Reshaping a minibinder against a DUF5675 protein

The starting design was a 72-residue minibinder that laid its first and third helices across the strands of a DUF5675 domain-containing protein from the Parcubacteria group.

Target sequence: MAIQLFITNQKSGWTRLWSLQNHKGKVKKTFSYRMFILNESGSVREFEVSRDALVPTFIKRKQSKYGIDGEAPPNKIQKPYNARIRTDGKKGFRLELYESGVGKKNNKNVILGTGKVLRKHIQIHIGPGCSEGCFLLTGWTKGREKFKRAIKQMIVQDKSRGIKKAEEFIVRVEKR

Starting binder: MKKFLEKAPDGSLSPSAIDGQVEYILNSKSSPKELKKDLKKFLKENPNLSKRERSTQKFLFRAALILKKEMQ

Structure prediction before any mutation:
């Protein structure tokens, strides 16, 4: 069984988001939601993520290929997202969501968004910060490193048991 | 090491208790109805659990059942 990430509708606190064009000016206070990570070995880890998005005010809704809601479509329990680890760039360790059969061949960075608009680079990554539909962890660098450590530990545990999908990831988003 | 949670992020349940429930459900031959009775008994036997801890156990029960059905 792949490692399972459940992004829930259970509010757990508050966090901050800001726009890409003015990250010093407009900060939105928003809910954080509980995310549970489970592996086949039965280990469980909990994190908090934001689920809201801020589209920059100078970009009209249709100028973005992300659609009107910004958030990745919820209610993916029965047909969840796939994800892969990324470590490149300033965001560091993160999971990038994709869907098989969506977009071009080998497109491990594309999902089908609201209104059937293809969405690229929807991720579970470091936060608080800018979001146009990503799931932002809380706790900045410390939060990211806890997430990285948990994922790596869960991979090692499943590998030690001969689990073949120990490095595969499924992300499930509960409807709000 | 079987358990990776030295302390749970919510600071409330021992890692072995949380992992024990998920592992039990994933490997059980019991029906969903029988497993629901086991959850109710567990919650009754642990009356000092917080609202957050109870919500966690109920969610993990549902999540583990979903995963178990998909593994079959």
């Amino acid at each position: 069984m792949a490692i399972q990430l459940f992004i829930t509708n259970q509010k757990s606190g508050w966090t901050r988001l800001w726009s890409l064009q003015n990250h010093k000016g407009k900060v939105k206070k928003t809910f954080s939601y509980r995310m549970f990570i489970l592996n086949e070995s039965g280990s469980v880890r909990e994190f908090e993520v934001s689920r809201d998005a801020l589209v920059p005010t100078f970009i009209k809704r249709k100028q973005s290929k992300y659609g009107i809601d910004g958030e990745a479509p919820p209610n993916k329990i029965q047909k969840p997202y796939n994800a892969r680890i990324r470590t490149d760039g300033k965001k560091g360790f993160r999971l990038e969501l994709y869907e098989s059969g969506v977009g071009k061949k080998n497109n491990k960075n594309v999902i089908l968004g609201t209104g059937k608009v293809l969405r690229k680079h929807i991720q579970i990554h470091i936060g608080p910060g800018c979001s146009e539909g990503c799931f932002l962890l809380t706790g900045w660098t410390k939060g990211r490193e806890k997430f990285k450590r948990a994922i790596k530990q869960m991979i090692v545990q499943d590998k030690s048991r001969g689990i073949k999908k120990a490095e595969e990831f499924i992300v499930r988003v509960e409807k709000r | 090491m079987k358990k990776f949670l030295e302390k749970a992020p919510d600071g409330s349940l021992s890692p072995s208790a949380i992992d024990g429930q998920v592992e039990y459900i994933l490997n059980s031959k019991s029906s969903p109805k029988e497993l629901k009775k086991d959850l109710k008994k567990f919650l009754k036997e642990n009356p000092n659990l917080s609202k957050r801890e109870r919500s966690t156990q109920k969610f993990l029960f549902r999540a583990a059942l979903i995963l178990k059905k998909e593994m079959q």

Helix 1 rested near target Gly42 to Val44, while helix 3 ran from target Arg34 over Phe36, Phe6 and Leu38 to Met1. All structures and binding effects here came from computer prediction, not laboratory measurement. Below, swapped residues belong to the binder, and the partners they touch belong to the target.

The first mutant was p.Leu5Ile + p.Leu67Arg. Leu5 had no steady partner, while Leu67 lay against target Met1, Gln4, Phe6 and Leu38. Introducing the pair sharply lowered predicted affinity. Arg67 formed a salt bridge with Glu40 and a backbone hydrogen bond to Ala2 but left the hydrophobic residues, probably a poor trade.

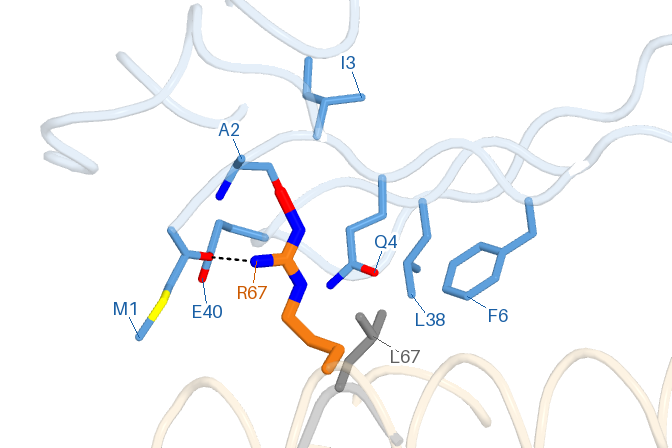
The p.Leu67Arg site near target Phe6, Leu38 and Glu40, with the old side chain gray, the new one orange and target residues blue. These views use one predicted model apiece and draw its polar contacts as dashes; only those that persist from model to model count as bonds in the text.

In p.Lys2Ala + p.Arg52Gln + p.Leu67Trp, Lys2 had been free of the target, Arg52 had lain against Arg34 and paired with Glu46, and Leu67 had covered its hydrophobic patch. The modelled grip loosened greatly. No reliable placement emerged, so lost charge and excess bulk were only possible causes.

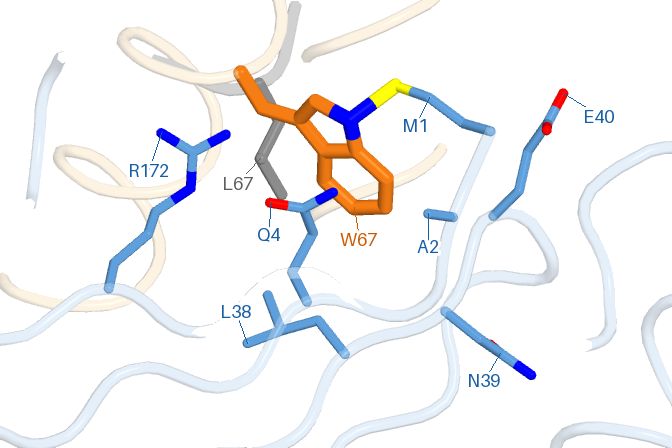
The p.Leu67Trp site near target Met1, Gln4 and Leu38.

Next came p.Met1Val + p.Thr56Glu + p.Arg62Lys. Binder Met1 had no lasting contact, Thr56 hydrogen-bonded to Arg34 and touched Phe36, and Arg62 grazed Glu174. This mutant was predicted to be far looser than the running best. Its position was uncertain, though a charge beside Phe36 may have been unwelcome.

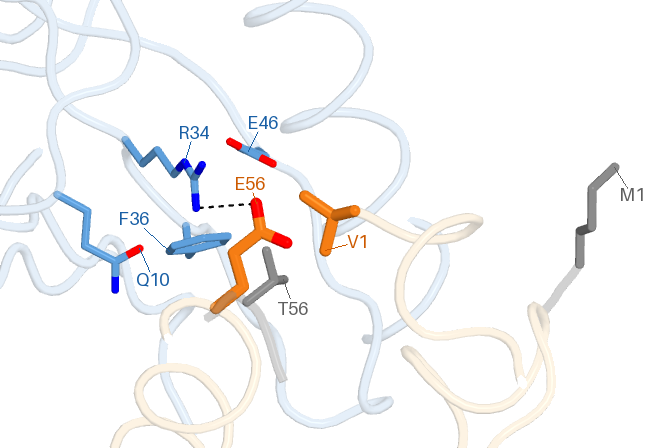
The p.Thr56Glu + p.Met1Val swaps, with target Arg34 and Phe36.

In p.Ile18Met + p.Glu23Gln, Ile18 had touched Val44 and Glu23 had formed a salt bridge with Arg161. The variant was computed to bind more tightly and became the running best. Met18 kept Val44 and Gln23 settled against Gly42. The bridge seemed dispensable, but neither swap could be credited alone.

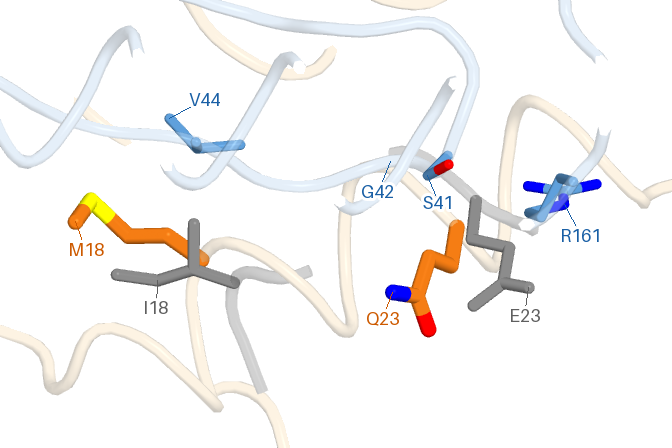
The p.Glu23Gln + p.Ile18Met swaps, with target Gly42, Val44 and Arg161.

The mutant p.Asp19Gln + p.Arg52Met replaced Glu46's partner and Asp19, which now touched Ser43, hydrogen-bonded to the Val44 backbone and paired with Arg45. Predicted affinity fell steeply. Gln19 merely rested on Gly42 and Ser43, and Met52 only brushed Arg34. Losing polar anchors on both helices was the likely cost.

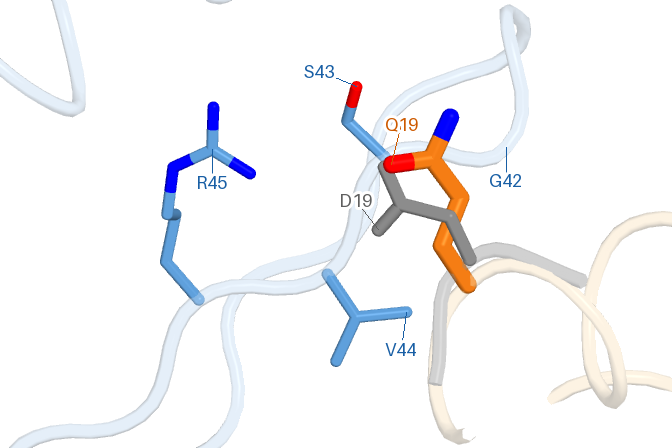
The p.Asp19Gln site near target Ser43, Val44 and Arg45.

With p.Met18Ile + p.Arg52Asp + p.Phe59Leu, Met18 had been on Val44, Arg52 on Arg34 and Glu46, and Phe59 on Phe6, Thr8 and Phe36. The computed grip weakened greatly. Ile18 and Asp52 held nothing steadily, and Leu59 missed Phe6. Reversed charge and a smaller hydrophobic surface could both have hurt.

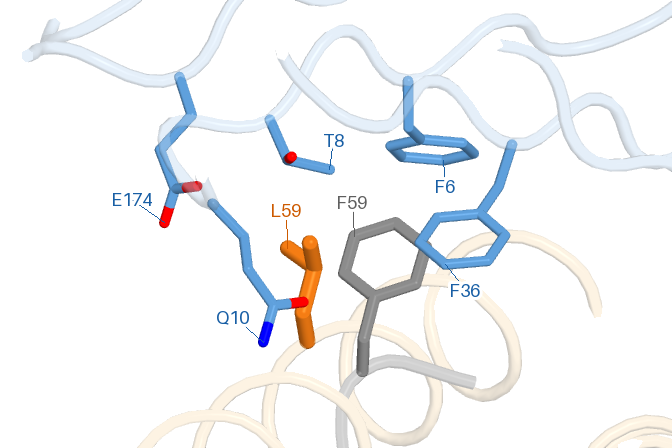
The p.Phe59Leu site near target Phe6, Thr8 and Phe36.

The swaps p.Asp19Pro + p.Ser55Phe + p.Thr56His + p.Ala63Lys removed the polar links from Asp19 to Val44 and Arg45, Ser55's by now faint touch on Gln10 and Arg34, Thr56's bond to Arg34 and Ala63's contact with Phe6. Predicted binding was far looser. No dependable arrangement appeared; proline may have distorted helix 1, or larger residues crowded helix 3.

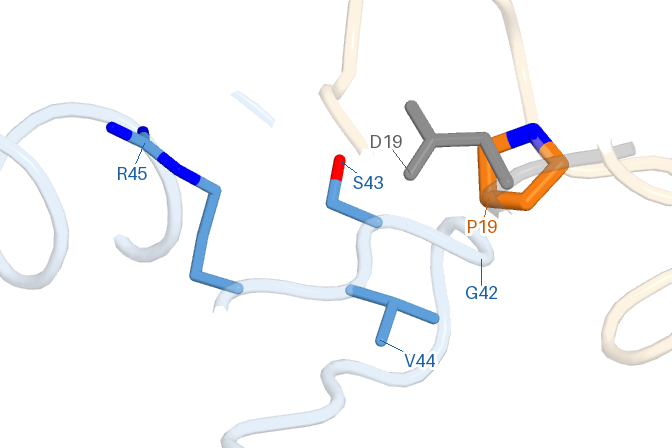
The p.Asp19Pro site near target Val44 and Arg45.

In p.Ser55Ala + p.Gln57His + p.Leu67Val + p.Met71Ile, Ser55 had skimmed Gln10 and Arg34, Gln57 had no steady partner, Leu67 had covered its patch, and Met71 had touched target Met1 and Glu40. The variant was expected to bind more tightly and became the running best. Val67 retained Met1 and Leu38, and Ile71 kept both partners. Binder Ile66 gained Phe6 and binder Glu70 gained Met1, suggesting that compact side chains let this end settle differently.

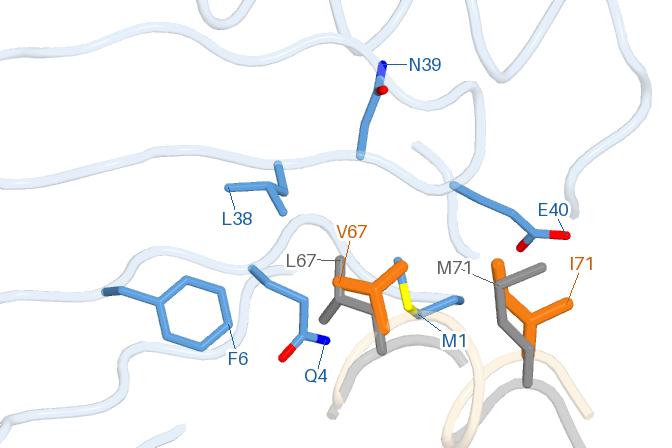
The p.Leu67Val + p.Met71Ile swaps, with target Met1, Leu38 and Glu40.

Before p.Pro15Glu + p.Glu53Ile + p.Ile71Met, Pro15 grazed Arg45, Glu53 had no regular contact, and Ile71 touched Met1 and Glu40. These swaps left predicted affinity about level and were not kept. Glu15 formed a salt bridge with Arg45, and Met71 preserved the old contacts. The bridge perhaps added little, or another swap offset it.

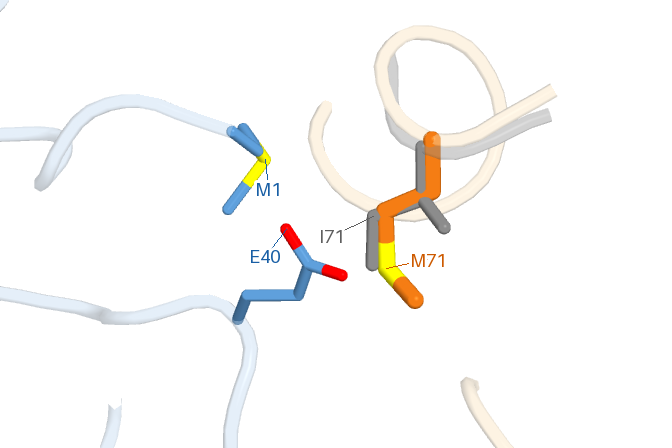
The p.Ile71Met site near target Met1 and Glu40.

In p.Ser16Ala + p.Ala55Ser + p.His57Phe + p.Ile71Met, Ser16 and His57 had lacked steady partners, Ala55 had brushed Gln10 and Arg34, and Ile71 had met Met1 and Glu40. The modelled grip loosened. The contacts were essentially unchanged and offered no explanation.

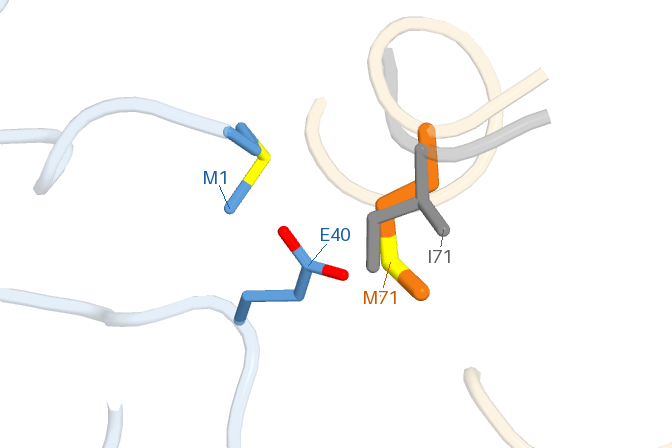
The p.Ile71Met swap beside target Met1 and Glu40.

The mutant p.Asp19Ser + p.Ala55Lys + p.Ile66Val + p.Glu70Arg altered Asp19 at Ser43 to Arg45, Ala55 near Gln10 and Arg34, Ile66 on Phe6, and Glu70, which touched Met1 and paired with Arg172. It was computationally indistinguishable from the running best, which stayed. Ser19 kept the Val44 backbone bond, Lys55 skimmed Gln10, Val66 touched Phe6 and Arg172, and Arg70 lay on Met1 and Ile170 despite Arg172's like charge. The backbone bond may therefore have mattered more than either lost salt bridge.

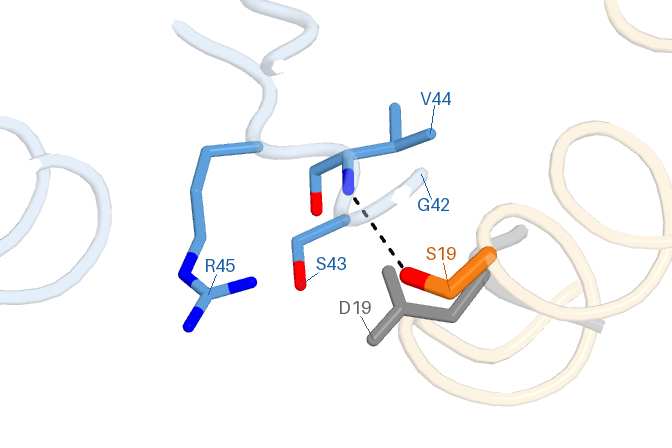
The p.Asp19Ser site near target Val44 and Arg45.

In p.Val22Arg + p.Ile71Leu, Val22 had nestled among Leu38, Gly42 and Val44, and Ile71 against Met1 and Glu40. The variant was predicted to bind much less tightly. Arg22 hydrogen-bonded to the Asn39 backbone but lost Gly42, Leu71 lost Glu40, and helix 3 shed contacts with Phe6 and Phe36. A long, charged side chain in a hydrophobic spot may have shifted the binder.

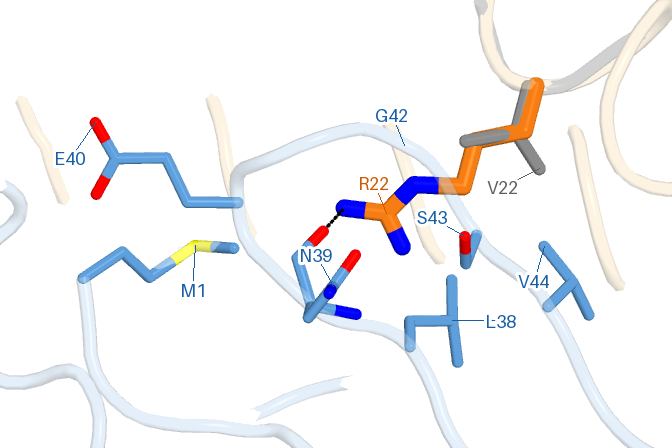
The p.Val22Arg site near target Leu38, Asn39 and Val44.

Then came p.Pro15Glu + p.Gly20Ala + p.Gln21Phe, where Pro15 had just reached Arg45 and the others had no lasting partners. Introducing them raised predicted affinity, giving a new running best. Glu15 again paired with Arg45, while Ala20 and Phe21 stayed off the target. Since that bridge had earlier come without a net gain, a steadier helix 1 may have contributed, as alanine suits helices better than glycine.

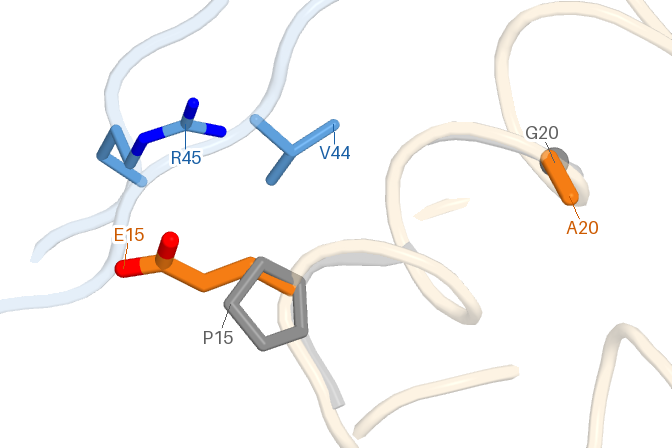
The p.Pro15Glu + p.Gly20Ala swaps, with target Val44 and Arg45.

In p.Arg52Met + p.Leu60Val + p.Ala64Asp, Arg52 had paired with Glu46, Leu60 had rested on Phe36, and Ala64 had grazed Leu38. The computed grip slackened drastically. No trustworthy placement emerged. Losing the Glu46 bridge, shortening the leucine and putting charge near Leu38 were all plausible causes.

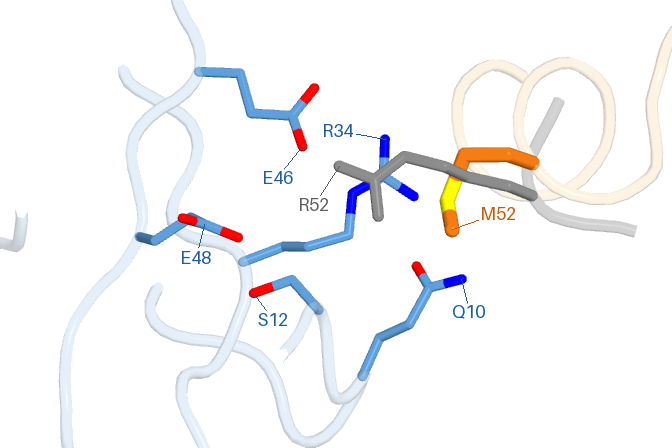
The p.Arg52Met site near target Arg34 and Glu46.

For p.Ala8Gly + p.Val22Ile + p.Ala63Ile, Ala8 had sat in a loop without a partner, Val22 against Leu38, Gly42 and Val44, and Ala63 against Phe6. Predicted binding was looser than for the running best. Both isoleucines kept the same partners, so contacts did not explain it; crowding or a floppier loop might have.

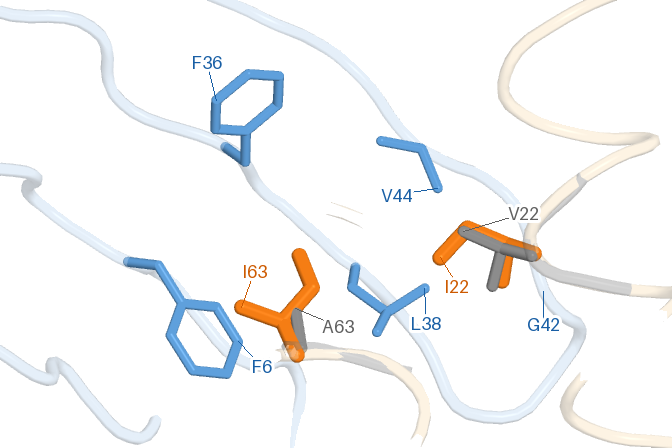
The p.Val22Ile + p.Ala63Ile swaps, with target Phe6, Leu38 and Val44.

In p.Asp19Leu + p.Ile71Asp, Asp19 had engaged Ser43, Val44 and Arg45, and Ile71 had touched Met1 and Glu40. The variant was expected to bind far less tightly. Leu19 touched only Gly42, and Asp71 kept Met1 but brought negative charge close to Glu40. The missing backbone bond and that repulsion probably both counted.

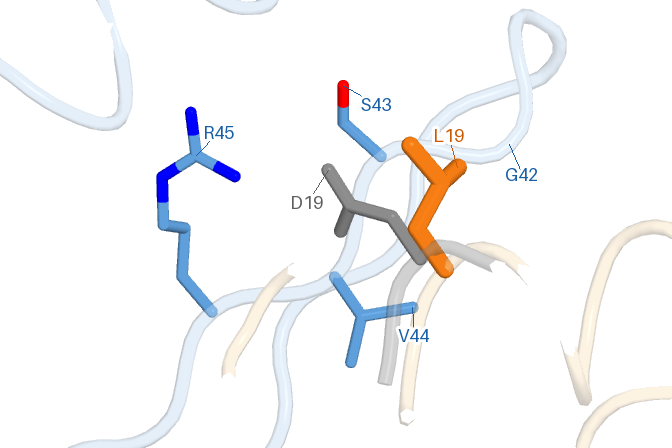
The p.Asp19Leu site near target Gly42, Val44 and Arg45.

The best design overall was thus the one that added p.Pro15Glu + p.Gly20Ala + p.Gln21Phe to the swaps retained at positions 18, 23, 55, 57, 67 and 71. Its interface was confidently modelled, and its predicted binding far exceeded that of the start.

Final binder: MKKFLEKAPDGSLSESAMDAFVQYILNSKSSPKELKKDLKKFLKENPNLSKRERATHKFLFRAALIVKKEIQ

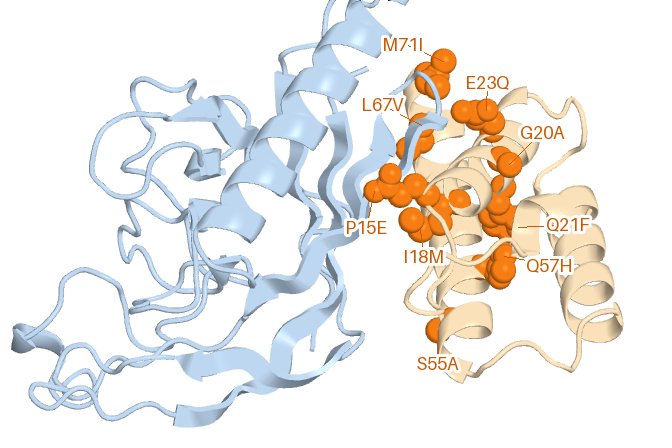
The whole final complex, with the target pale blue, the binder pale orange and side chains that differ from the start as orange spheres.

Because swaps always came in groups, the preferences at single positions remained inferences. The predictions favored a hydrophobic face over target Met1, Phe6, Phe36, Leu38 and Val44, supplied by binder Met18, Val22, Phe59, Leu60, Ala63, Ile66, Val67 and Ile71, with compact side chains at 22, 63 and 67. Around it, they favored binder Arg52 facing target Glu46, Thr56 bonding to target Arg34, and a short polar residue at 19, aspartate or serine, that could reach the target's Val44 backbone. Binder Glu15 suited target Arg45, whereas the salt bridges from binder 23 and 70 looked optional. The changes to avoid were replacing Arg52 or Thr56, putting charge or bulk into the hydrophobic face, and placing an acid at binder 71 beside target Glu40.